Shaping a minibinder for an AbrB family protein from Holdemania

A lone phenylalanine is the only aromatic residue in a largely helical patch of this target, where hydrophobic side chains lie among charged ones. The target is an AbrB/MazE/SpoVT family DNA-binding domain-containing protein from Holdemania, and the sequence may cover just one domain.

Target: MKATGIVRRLDDLGRLVIPKEIRKIYKLKEGDSIEFFVNEDSEIVLKKFSVLSDETESITRMCQTLQEVTEHPVLFVEDDQILCVGQAKLDEWRSQSLSVEFQECVKAYHVRPFDQVRLFAAKPETFKGTIFPVAVYGDWLGAFVVLEEDTPLQPQHLDIAQAFSRLLIRNHEH

Starting binder, 63 residues: INIIVVIRRERRGGRIMIVPYVKINDSPLTELPKDKLEILVRKLFEIYSPEQIERYEVKEEDQ

Every structure and binding effect here is a computer prediction, and none has been measured. Each mutant is made from the best design so far, the incumbent, and compared with it. Mutations always refer to the binder.

The first mutant is L32→A/R42→D/E46→A, in a loop and the binder's first helix. The starting design has no reliable docked position, so the old residues have no known partners. The mutant is predicted to bind more weakly. It also fails to settle, leaving no contacts to explain why.

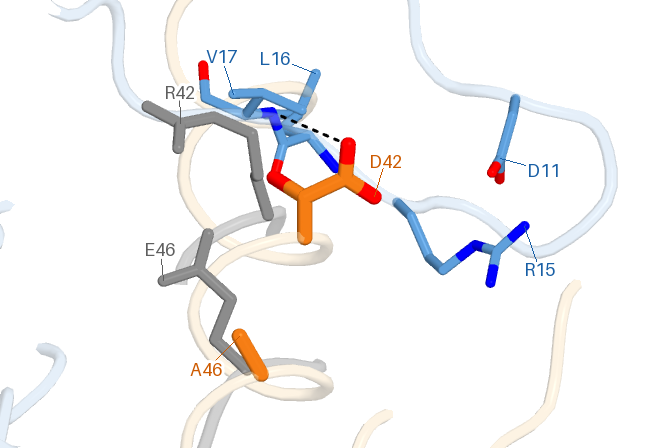
R42→D/E46→A near target D11, R15, L16 and V17, with the old binder laid onto the new pose; old side chains are gray, new ones orange and target residues blue. Throughout, dashed lines are the polar contacts of just the one model drawn; the discussion ignores those that don't recur across predictions.

K36→Y trades a charge for an aromatic ring in that helix, again with no known partners. The predicted effect is negative. The placement stays uncertain, and so does the cause.

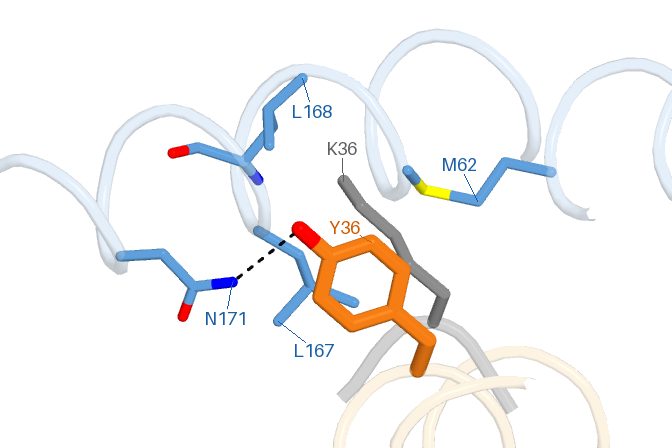
K36→Y near target M62, L167, L168 and N171, with the old binder laid onto the new pose.

I47→L moves the branch point of another helix residue with no assigned contacts. Predicted binding is about the same. The leucine does lie against target R61 and M62, but the starting design remains the incumbent.

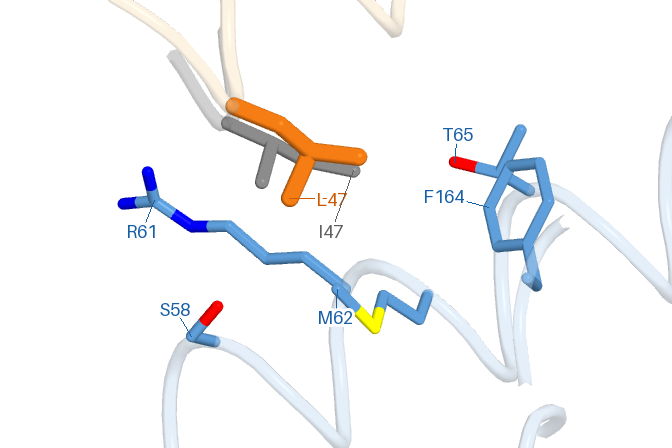
I47→L with target S58, R61, M62, T65 and F164.

I1→P/N25→D alters the first strand and a loop, neither yet placed on the target. This mutant is predicted to bind more tightly and becomes the incumbent. D25 forms salt bridges with target R166 and R170, while P1 makes no lasting contact. An acid suits those arginines, but the gain could come from either mutation.

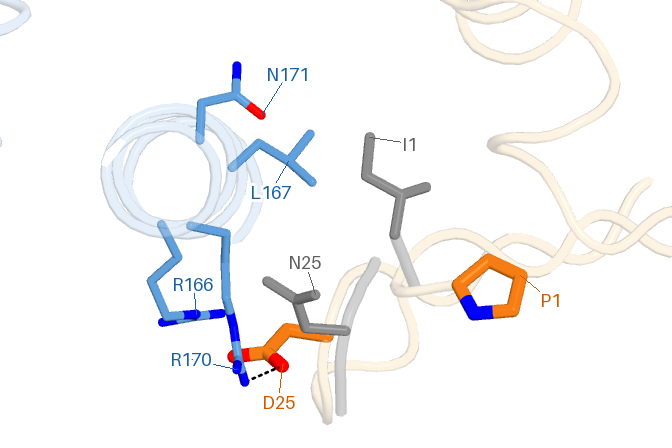
I1→P/N25→D with target R166, L167, R170 and N171.

I3→V/I24→K/L29→F changes hydrophobic residues along one target helix. Binder I3 touches L167, I24 rests on A163, F164 and L167, and L29 meets D159 and I160. The predicted effect is strongly negative, and the binder loses its defined position. A charge on a greasy patch is a plausible cause, though the smaller valine or bulkier phenylalanine may contribute.

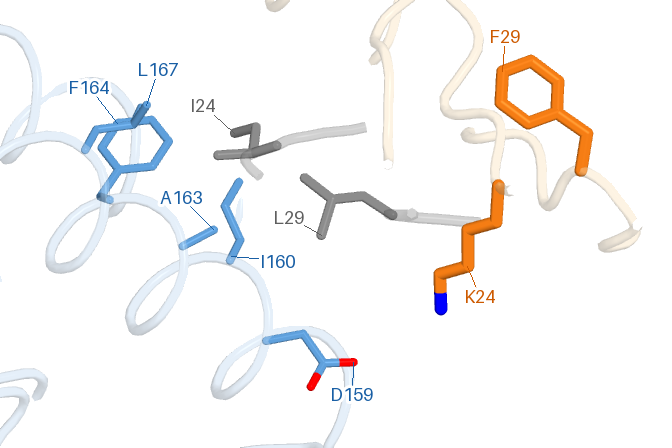
I24→K/L29→F laid onto the earlier pose, with target D159, I160, A163, F164 and L167.

L29→N/L40→K replaces the loop leucine beside target D159 and I160, and a helix leucine lying on I160 and F164. Predicted binding is much weaker, with no dependable pose. Both replacements are polar, and shielding them from water against I160 is probably costly.

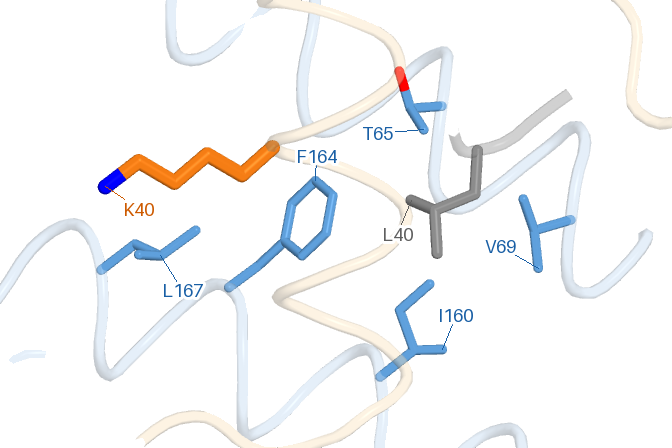
L40→K laid onto the earlier pose, with target T65, V69, I160, F164 and L167.

In I24→S/E46→Y, the second-strand isoleucine covers target A163, F164 and L167, and the glutamate has a backbone hydrogen bond with target R61. The pair is predicted to impair binding severely. Docking becomes uncertain. Serine may be too small and polar for this patch, although the tyrosine's share is unknown.

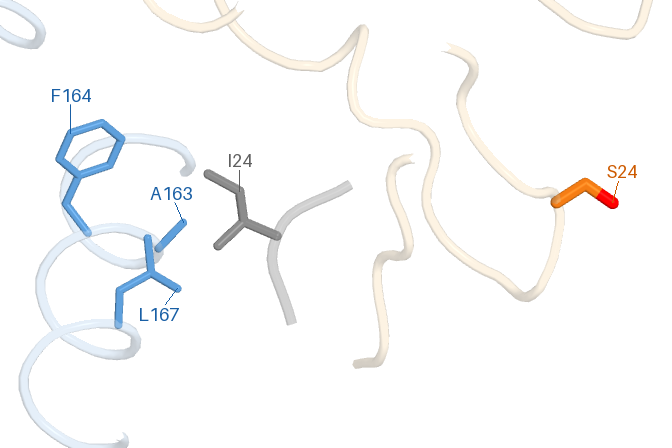
I24→S laid onto the earlier pose, with target A163, F164 and L167.

N2→L/L40→K/L44→K comes next. Binder N2 grazes target L167 and R170, L40 sits on I160 and F164, and L44 just reaches F164. The mutant is predicted to bind far more weakly and finds no settled position. Lysines facing the phenylalanine are likely culprits, but neither is tested alone.

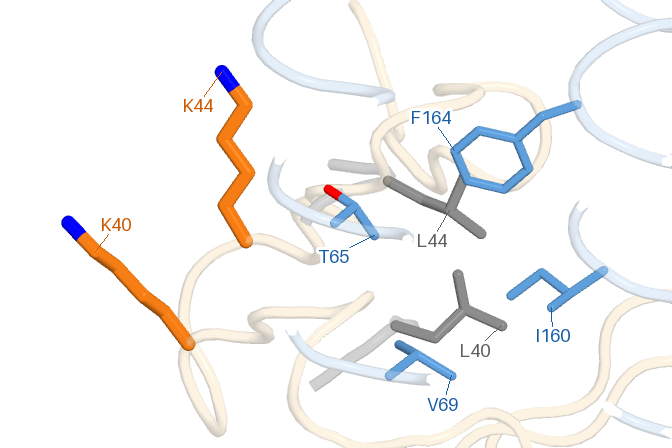
L40→K/L44→K laid onto the earlier pose, with target T65, V69, I160 and F164.

L32→A/K36→L/K43→R involves the site's acidic edge. Binder L32 contacts target V69 and Q156. K36 lies along V69 and E71, pairs with E71's charge and hydrogen-bonds to the backbone of E68, while K43 rests on T65 and pairs with E68. The predicted effect is large and negative, and the pose is lost. Arginine preserves the charge, so suspicion falls mainly on the shortened L32 and the uncharged replacement for K36.

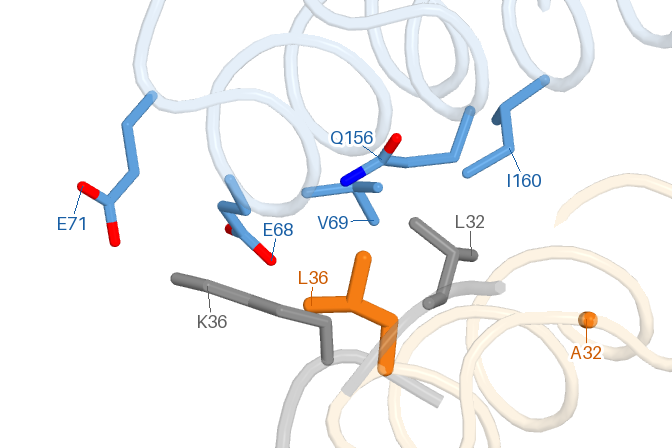
L32→A/K36→L with target E68, V69, E71, Q156 and I160.

I24→T/E46→P/Y48→L alters the isoleucine on target A163, F164 and L167, the glutamate bonded to R61, and a loop tyrosine against L167. It is predicted to impair binding greatly, with no clear docking left. Threonine adds polarity, proline may distort the helix and leucine removes a ring, and any could be responsible.

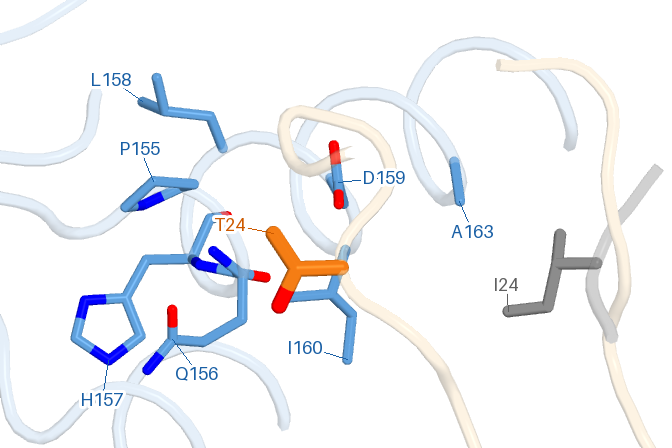
I24→T laid onto the earlier pose, with target P155, Q156, H157, L158, D159, I160 and A163.

E31→Q neutralizes a loop residue that brushes target Q156. The predicted effect is negligible, so the incumbent stays. Q31 only skims P155 and Q156, suggesting that charge matters little here. Elsewhere, binder D25 settles against R170 and L44 against F164, without evident benefit.

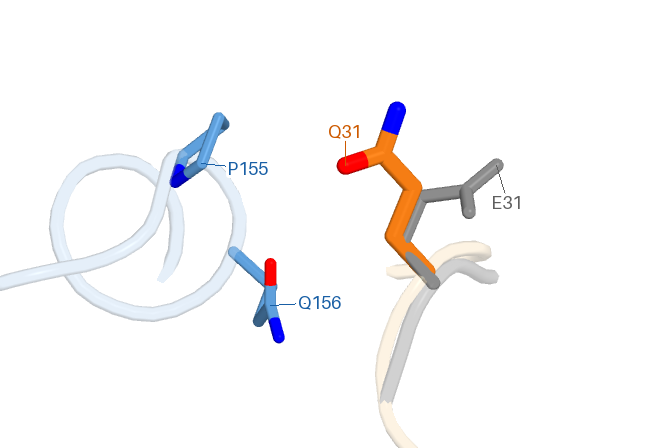
E31→Q with target P155 and Q156.

K43→R/Y48→F/K59→L changes the lysine on target T65 and E68, the tyrosine on L167, and a third-strand lysine with no steady partner. It is predicted to improve binding and takes over as incumbent. R43 retains the lysine's contacts, F48 reaches M62 as well as L167, and L44 lies against F164. L59 remains outside the interface. Dropping the tyrosine hydroxyl may suit these nonpolar neighbors, though no mutation is isolated.

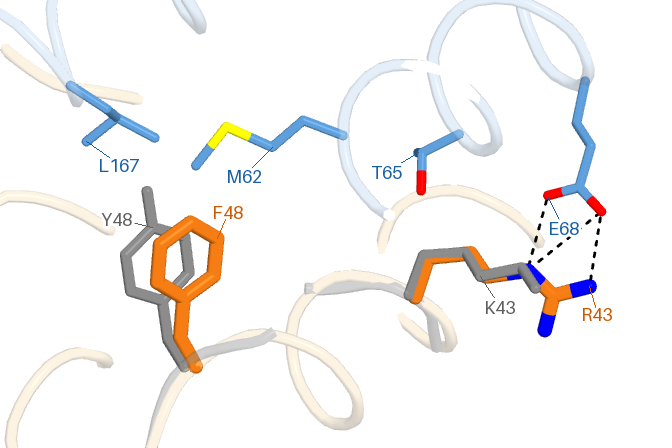
K43→R/Y48→F with target M62, T65, E68 and L167.

I3→V/I47→P replaces isoleucines touching target L167 and R61, respectively. The mutant is predicted to bind much more weakly and has no reliable placement. Proline lacks the amide hydrogen a helix uses and may disrupt it. However, I3→V also appeared in an earlier steep predicted loss, so it cannot be cleared.

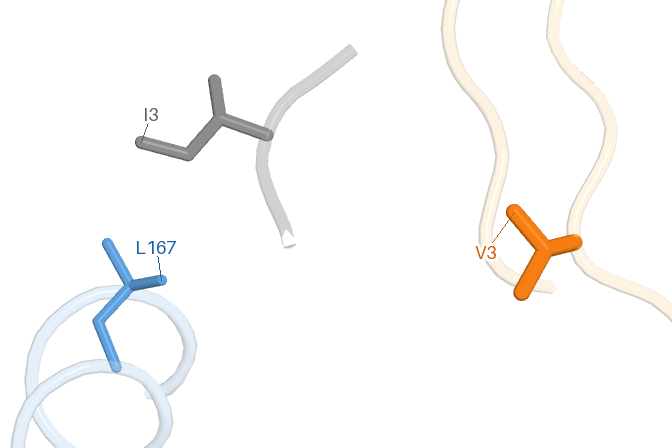
I3→V laid onto the earlier pose, with target L167.

S27→G removes a loop side chain that hydrogen-bonds to target R166. The predicted effect is strongly positive, making this the incumbent. Glycine has no steady contact, but the interface shifts. Binder P1 now meets L167, P28 meets D159 and T30 meets Q156, while I3 leaves L167, I24 leaves F164 and L29 leaves D159. Glycine allows backbone angles that serine disfavors, which may let the loop seat better.

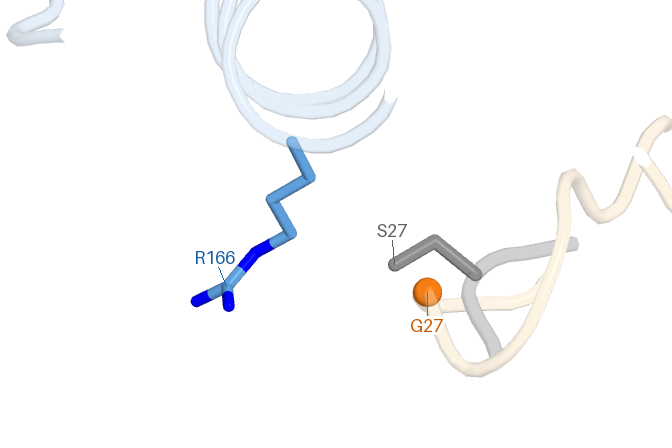
S27→G with target R166.

I39→M/F48→E changes a helix residue against target E68 and the ring on M62 and L167. Predicted binding weakens sharply, and the binder no longer holds a defined position. An acid on those hydrophobic side chains seems the likelier problem, though methionine may play a part.

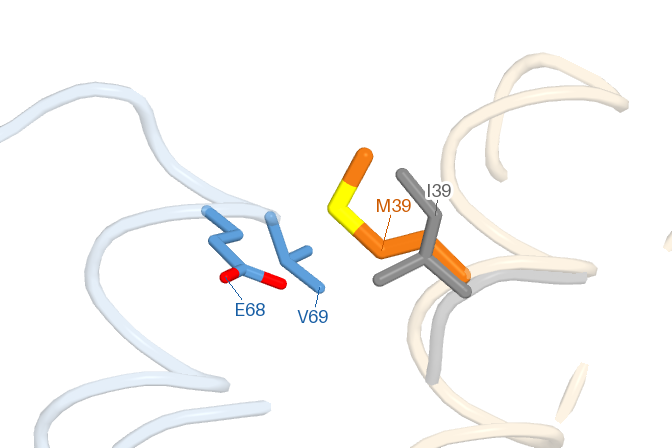
I39→M with target E68 and V69.

D25→N restores the original loop residue in place of an aspartate paired with target R170. Predicted binding is essentially unchanged, and the incumbent stands. N25 makes only glancing contact with L167 and R170. The salt bridge therefore looks dispensable in this background, a caution against crediting it for the earlier gain.

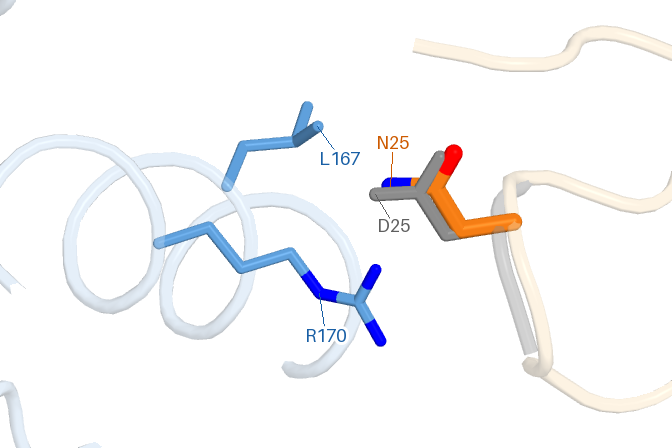
D25→N with target L167 and R170.

The best design carries I1→P/N25→D/S27→G/K43→R/Y48→F/K59→L. It has a confidently modelled interface and is predicted to bind far more tightly than the start.

Final binder: PNIIVVIRRERRGGRIMIVPYVKIDDGPLTELPKDKLEILVRRLFEIFSPEQIERYEVLEEDQ

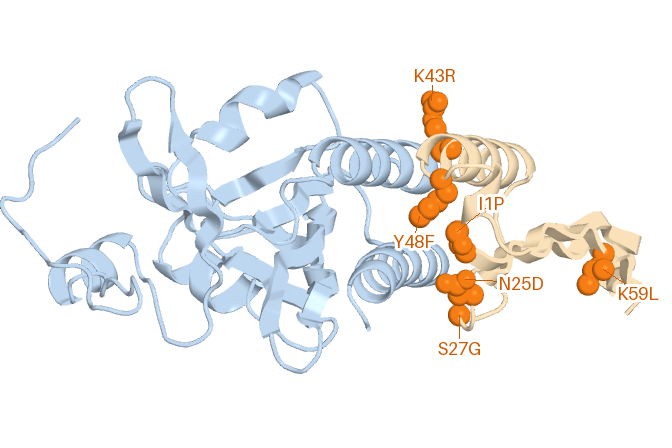
The final complex, with the target pale blue, the binder pale orange and side chains that differ from the start as orange spheres.

The predictions favor hydrophobic cover across the middle of this site. Binder I24 lies on target A163 and L167, L32 on V69 and I160, L40 on I160 and F164, L44 on F164, I47 on R61 and M62, and F48 on M62 and L167. At the rim they favor keeping complementary charges, with binder K36 facing E71 and R43 facing E68. Binder D25 and E54 pair with R170, though position 25 tolerates a neutral amide.

The clearest single preference is glycine at binder position 27, in a loop where P28 meets target D159 and T30 hydrogen-bonds to it. The predictions argue against polar or charged side chains at 24, 40, 44 and 48, stripping back 32 and 36, and proline at 46 or 47. Those warnings all come from combined mutations, so each is less certain for any one position.